Reading mutations in a minibinder for the UPF0102 protein DRI77_06845

The target is the bacterial UPF0102 protein DRI77_06845.

Target sequence: MNGWWRNERAGGWRITMSDARVKLGRRGEELAARELTGRGYEIVTRNWYCQAGEVDIVARRNEAWYFFEVRTRRGREFGPPEESVTPAKQQRMIDVALTYLGEHDLNDVDWRVGLVAVEMNRTGRLIRLEVYDSIT

Starting minibinder sequence: MSREEARELKRELMVAMVKALKEGRLSSEDRRVLYKILQESAYNIKNPEEVRRIIAKLRAGERVVEQ

Predicted structure:
Amino acid sequence: MNGWWRNERAGGWRITMSDARVKLGRRGEELAARELTGRGYEIVTRNWYCQAGEVDIVARRNEAWYFFEVRTRRGREFGPPEESVTPAKQQRMIDVALTYLGEHDLNDVDWRVGLVAVEMNRTGRLIRLEVYDSIT
Amino acid sequence: MSREEARELKRELMVAMVKALKEGRLSSEDRRVLYKILQESAYNIKNPEEVRRIIAKLRAGERVVEQ
Repeated sequence: MNGWWRNERAGGWRITMSDARVKLGRRGEELAARELTGRGYEIVTRNWYCQAGEVDIVARRNEAWYFFEVRTRRGREFGPPEESVTPAKQQRMIDVALTYLGEHDLNDVDWRVGLVAVEMNRTGRLIRLEVYDSIT
Repeated sequence: MSREEARELKRELMVAMVKALKEGRLSSEDRRVLYKILQESAYNIKNPEEVRRIIAKLRAGERVVEQ
């Protein structure tokens, strides 16, 4: 008895739910970056990681620094945007933002943590996109 | 307080917080207090004396919450 189907981890040769969510998330981040650029933000970096965690998009506008979490959902699987940002997640987002600012010697700038909520249909078409440029 | 004074106080707080964060010295309770103060200092600091005391504690490696 051999082969990939005997792997105790399921999934085998089909796309799993986690694989579909990764592709959805990448599409959502692309849409978020494009929307932010269209709103006058300069995208400084994406998917920045540090010991405290990660941030999806680091951006600037009007001399302020923004640290965006991107949340992506398929159509009818709605939850309120604030339901997806718990106090613990908000704290982690602030920790990551402060770490970025400290590492780049940005000690006296205005900064905010924000959220971009992206909703797509099953075919990957954008239904709704909302930018919350300050969620603290 | 003047806008310039508030900006300098916010800068000092952020520098002290970042150093403490890098050194792993911030408990969950300390972070909650500090984030609340950051929200107050977005435009106007309501209790500058408390903020200055907190900065001193962060610089000295002391806990912010003393309960």

Every structure and binding outcome described here is computed rather than measured.

Problem: Is R31F, in the binder's second helix, predicted to leave binding unchanged from the starting design?

Solution: No, predicted binding goes down. Binder R31 rests against target Q91 and forms a salt bridge, a pairing of opposite charges, with target D95. Phenylalanine has no charge to offer the aspartate, which is a likely reason for the drop. The candidate cannot be placed reliably on the target, so the ring's own contacts are unknown. The starting design remains the current lead.

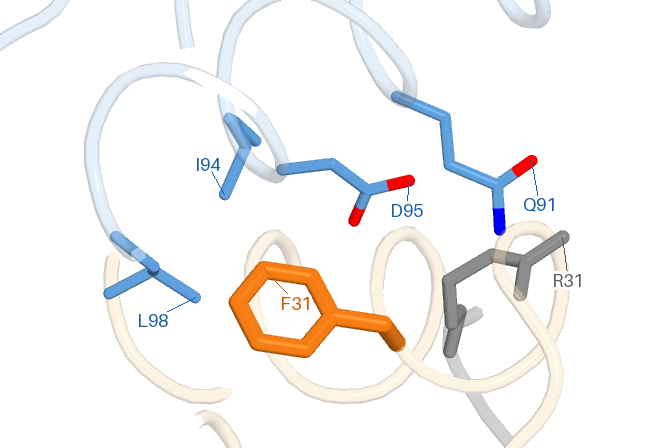
R31F laid onto the earlier design's pose, with the old side chain in gray, the new one in orange, and target Q91, I94, D95 and L98 in blue. In every panel, a dashed line is a polar contact in that particular model; the text follows the consensus of the predictions, so the two can differ.

Problem: Is it correct to expect M14Y, in the binder's first helix, to outperform the current lead in binding the target?

Solution: No, it is predicted to underperform. Binder M14 nestles against target L98, L101 and N107, a largely hydrophobic patch that suits a flexible, nonpolar side chain. With tyrosine, no dependable bound arrangement emerges. Its rigid ring and polar hydroxyl may fit poorly where methionine can bend into place, and M14 is kept.

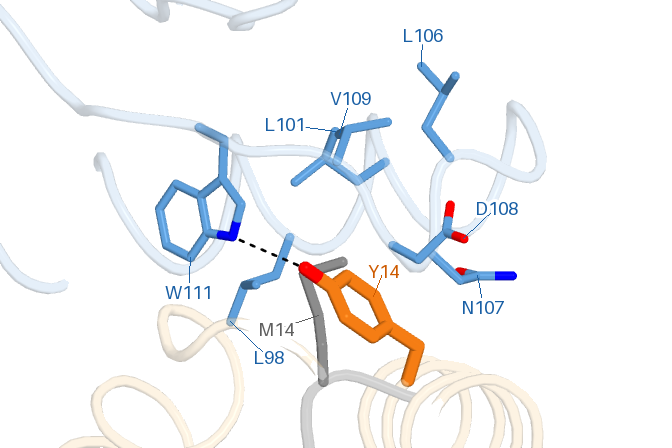
M14Y with target L98, L101, L106, N107, D108, V109 and W111.

Problem: Would R11G, in the first helix, hurt the binder's predicted grip on the target?

Solution: No, binding is expected to hold about steady. Binder R11 lies against N107 in a target loop, whereas glycine, having no side chain, only grazes it. This suggests that the arginine's contact contributes little. With no gain to show, the mutation is not carried forward.

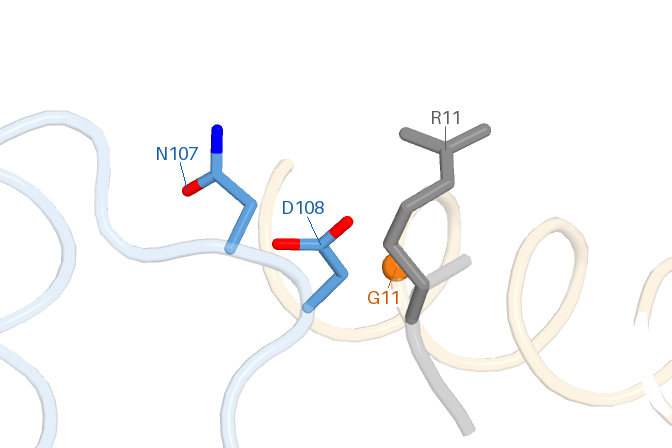
R11G beside target N107 and D108.

Problem: Does R31Y, in the binder's second helix, leave modelled binding unchanged?

Solution: No, modelled binding falls, and the candidate has no trustworthy position on the target. Tyrosine can form hydrogen bonds, but it cannot reproduce the salt bridge from binder R31 to target D95. As with phenylalanine, the lost charge or an awkward ring beside target Q91 could be responsible. The current lead stands.

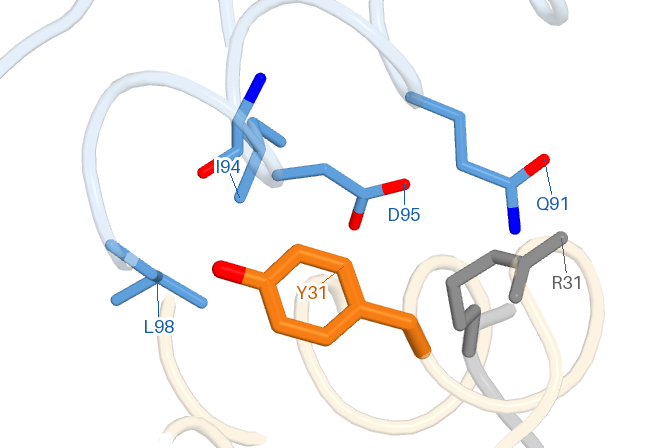
R31Y laid onto the earlier design's pose, with target Q91, I94, D95 and L98.

Problem: Is it correct to say that R11N, in the binder's first helix, beats the current lead in predicted binding?

Solution: No, it is predicted to bind less well and is set aside. The contact of binder R11 with target N107 gives way to an uncertain placement of the whole binder. Losing arginine is unlikely to be the explanation, since glycine is tolerated here. Something particular to asparagine may be unfavorable, but the contacts do not reveal what.

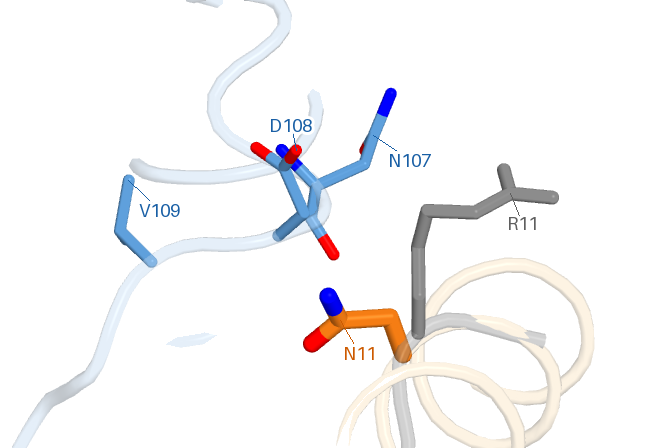
R11N laid onto the earlier design's pose, with target N107, D108 and V109.

Problem: Would S28N, in the binder's second helix, loosen its modelled hold on the target?

Solution: No, predicted binding stays about the same. Binder S28 forms a hydrogen bond to target Q91 through its backbone, and N28 also forms a hydrogen bond to Q91. Both small polar residues preserve a link to the same partner, which probably explains the tie. The current lead keeps serine.

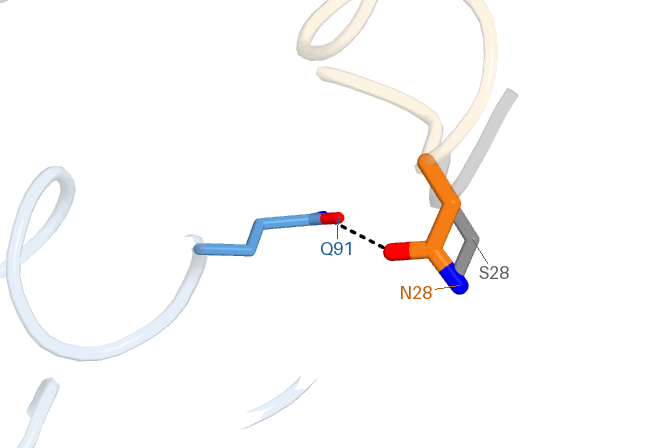
S28N next to target Q91.

Problem: Does R31K, in the binder's second helix, leave predicted binding unchanged?

Solution: No, predicted binding goes up, and this candidate becomes the current lead. Lysine keeps both the contact with target Q91 and the salt bridge to target D95, and it now also fits snugly against D95. The slimmer side chain may seat the positive charge more comfortably. Elsewhere, binder R7 loses its salt bridge to target D108, yet the candidate still comes out ahead.

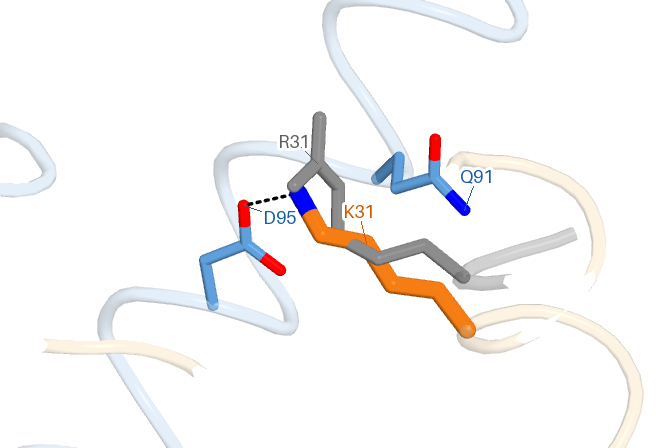
R31K with target Q91 and D95.

Problem: Is it correct to expect Q39L, in the binder's second helix, to outperform the current lead?

Solution: Yes, it is predicted to bind far better. Binder Q39 forms a hydrogen bond to target T136. Leucine gives up that bond but settles against target I94, W111 and T136, while binder L21 gains contact with target L98. A hydrogen bond near the surface often earns little because water can supply an equivalent, so covering the nonpolar isoleucine and tryptophan is plausibly the better bargain. The current lead is now R31K+Q39L.

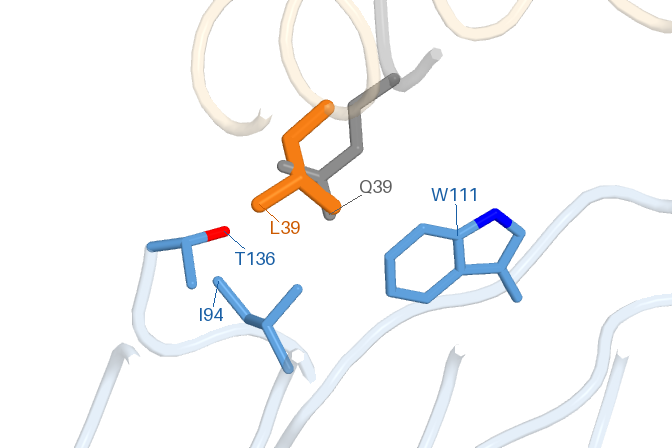
Q39L with target I94, W111 and T136.

Problem: Would R7K, in the first helix, hurt the binder's predicted grip?

Solution: No, binding is expected to remain about level. In the current lead, binder R7 leans on target D108 without a salt bridge, and the shorter lysine makes no consistent contact with the target. That touch therefore seems dispensable in this setting. R7 stays.

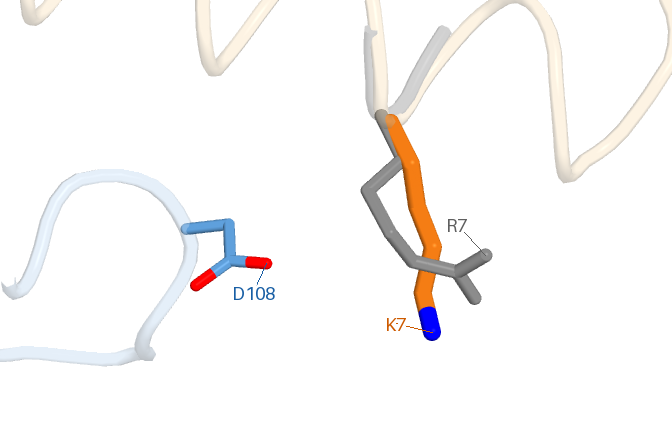
R7K with target D108.

Problem: Does Y43R, in the loop after the binder's second helix, leave computed binding unchanged?

Solution: Yes, computed binding is essentially unchanged. Binder Y43 lies against target D110 and forms a hydrogen bond to it. Arginine loses these interactions and brings its positive charge near that of target R112. Both changes look unfavorable, so the contacts do not explain the tie. The current lead retains Y43.

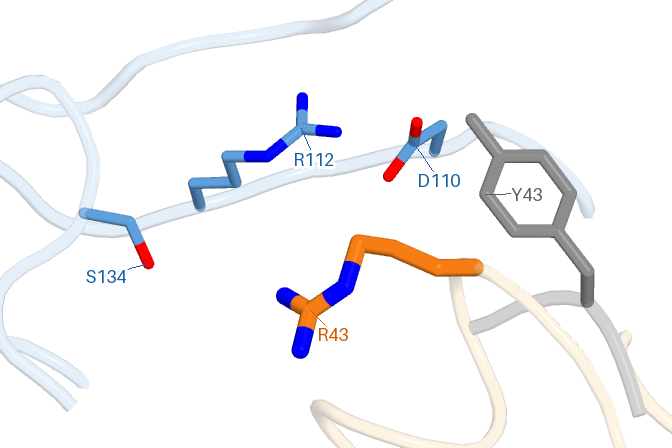
Y43R with target D110, R112 and S134.

Problem: Is it correct to say that K22R, in the binder's first helix, surpasses the current lead in modelled binding?

Solution: No, predicted performance is on par. Binder K22 only brushes target E103, and arginine finds no lasting contact at all. A nearby opposite charge does not guarantee a salt bridge, particularly between flexible side chains that water can surround. The mutation is not adopted.

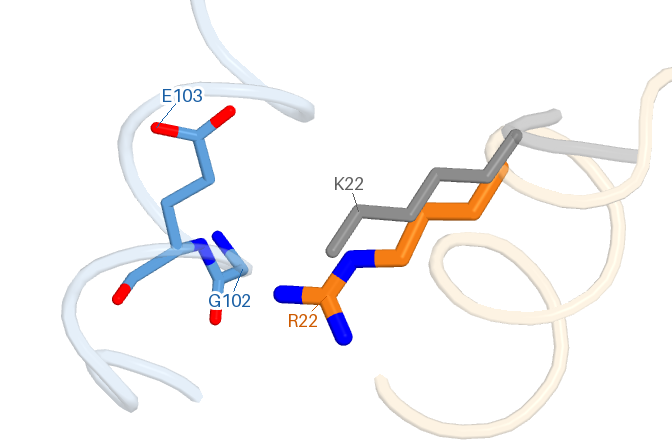
K22R with target G102 and E103.

Problem: Would L21V, in the first helix, hurt the binder's modelled grip on the target?

Solution: Yes, it is predicted to weaken binding. Binder L21 spans target D95 and L98, while the shorter valine reaches only L98, and the binder shifts on the target. In the new arrangement, binder K10 forms a hydrogen bond to the backbone of target T136, and binder V15 and M17 meet target D108 and L98, respectively. However, binder R11 leaves target N107 and D108, and binder M14 loses target L98. Leucine's reach may help hold the helix in its more favorable position, and L21 is kept.

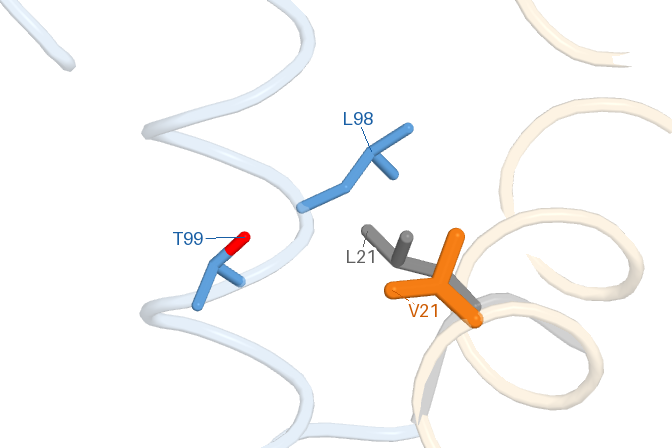
L21V with target L98 and T99, showing the old binder laid onto the new pose.

Problem: Does K31E, in the binder's second helix, leave predicted binding as it is?

Solution: No, predicted binding drops sharply. Binder K31 sits against target Q91 and D95 and pairs with the charge of D95, whereas the glutamate candidate has no reliable bound arrangement. Glutamate would put a negative charge beside the aspartate, probably turning attraction into repulsion. Together with the two aromatic mutations, this points to a need for positive charge here. K31 stays.

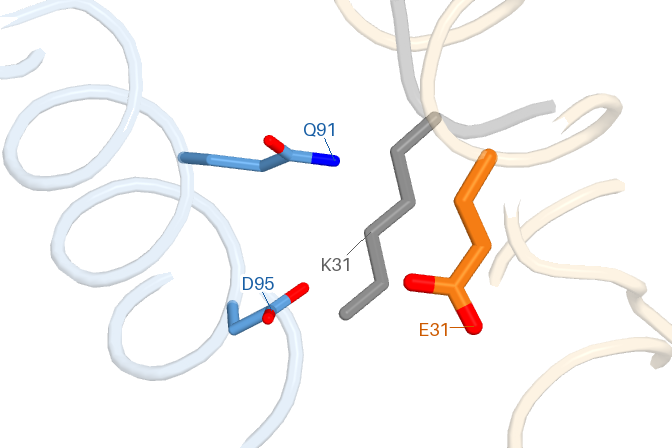
K31E with target Q91 and D95.

Problem: Is it correct to expect L39D, in the binder's second helix, to bind better than the current lead?

Solution: No, it is predicted to underperform by a wide margin. Where binder L39 covers target I94, W111 and T136, aspartate merely skims T136. The backbone hydrogen bond from binder S28 to target Q91 also disappears. A short, charged side chain is costly to remove from water and is probably a poor partner for this nonpolar patch. The current lead keeps leucine.

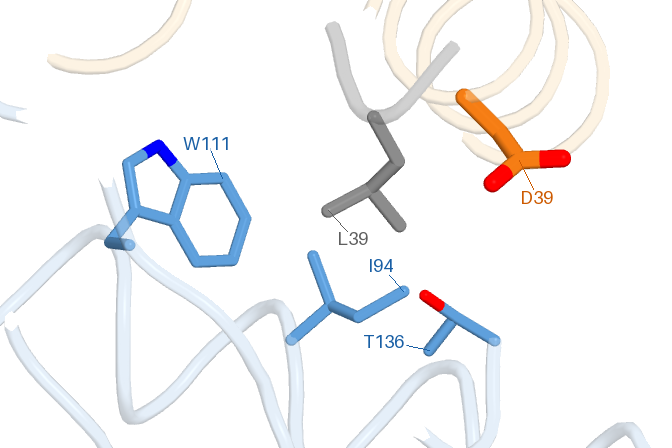
L39D with target I94, W111 and T136.

Problem: Would M17V, in the first helix, weaken the binder's predicted hold?

Solution: No, it is predicted to improve binding greatly. Methionine and valine both make only glancing contact with target L98, so the contacts at this position do not account for the gain. Elsewhere, binder R7 gains a hydrogen bond to the backbone of target D108, while binder V18 loses contact with target G102 and binder L38 with target W111. Valine may act indirectly by changing how the binder's helices settle, though this is conjecture. The current lead becomes M17V+R31K+Q39L.

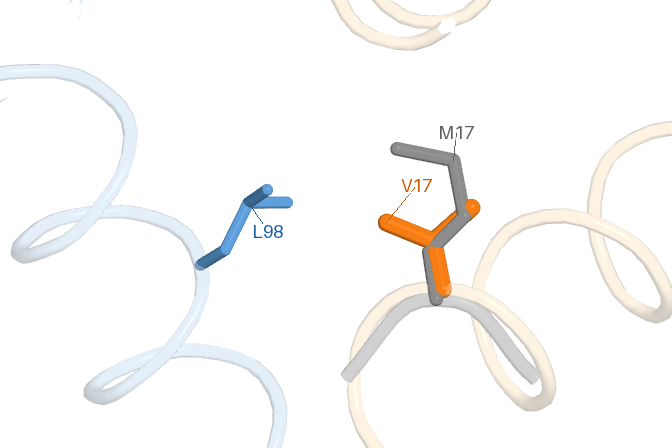
M17V near target L98.

Problem: Does R32H, in the binder's second helix, leave modelled binding unchanged?

Solution: Yes, modelled binding is about the same. Binder R32 hardly reaches target Q91, and the same is true of histidine. Unlike its neighbor K31, this residue seems peripheral, a reminder that adjacent side chains in a helix point in different directions. R32 is retained.

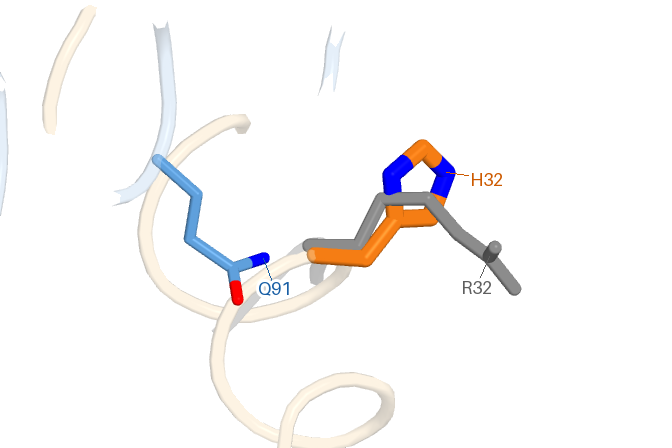
R32H near target Q91.

Problem: Is it correct to say that L34I, in the binder's second helix, outperforms the current lead in predicted binding?

Solution: No, the two are predicted to be on par. Neither leucine nor isoleucine makes sustained contact with the target, and they are alike in size and hydrophobicity. Binder V18 regains its contact with target G102, without evident benefit. The current lead is unchanged.

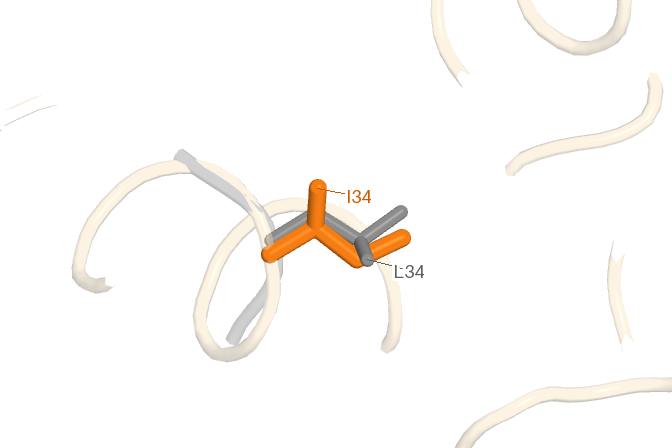
L34I, with no target residue close enough to be drawn.

Problem: Would V18Y, in the first helix, hurt the binder's computed grip on the target?

Solution: No, binding is expected to hold roughly steady. Binder V18 rests on target L98, while tyrosine lies along target T99, G102 and E103 instead. The new surface may simply compensate for the lost hydrophobic contact, so a broader footprint need not be an advantage. V18 stays.

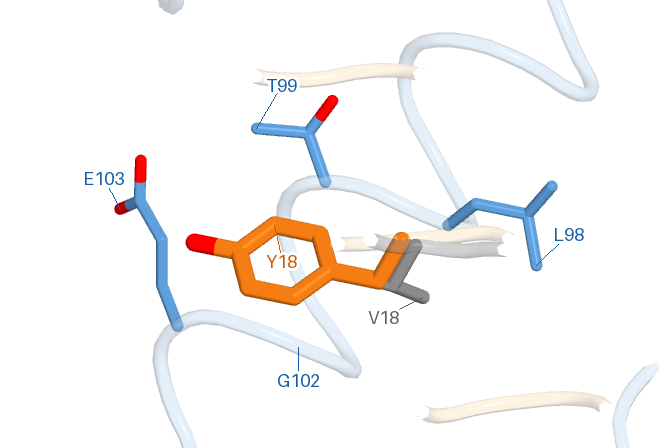
V18Y with target L98, T99, G102 and E103.

The best design overall is M17V+R31K+Q39L. It is predicted to bind far better than the starting design, and its interface is modelled with confidence.

Final sequence: MSREEARELKRELMVAVVKALKEGRLSSEDKRVLYKILLESAYNIKNPEEVRRIIAKLRAGERVVEQ

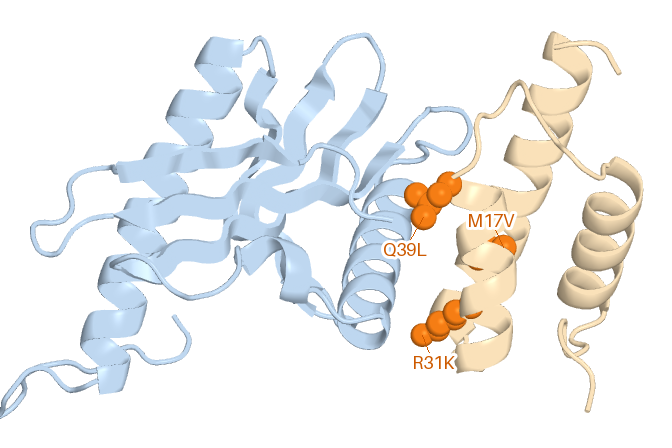
The whole final complex, with the target in pale blue, the binder in pale orange, and the side chains that differ from the start as orange spheres.

The predictions favor a binder that meets the charge of target D95 and covers the hydrophobic surface nearby. Binder position 31 calls for a positive side chain, with lysine preferred to arginine. Position 39 does best with nonpolar leucine against target I94, W111 and T136. On the binder's first helix, flexible M14 suits target L98, L101 and N107, and L21 has the reach to span target D95 and L98. Valine is strongly favored over methionine at binder position 17, for reasons the direct contacts leave open.

Other contacts complete the modelled interface, although no mutation tests their importance. Binder Y35 lies across target Q91, I94 and L98 and forms a hydrogen bond to target D95, while binder L38 meets target L98 and binder V15 meets target N107. Among the positions that are tested, binder position 28 accepts serine or asparagine, each keeping a hydrogen bond to target Q91, and the mutations tried at binder positions 7, 18, 22, 32, 34 and 43 make little predicted difference.

Above all, the predictions argue against a negative charge at binder position 31 or 39. They also disfavor phenylalanine or tyrosine at 31, tyrosine at 14, the shorter valine at 21, and asparagine at 11, even though glycine is tolerated there.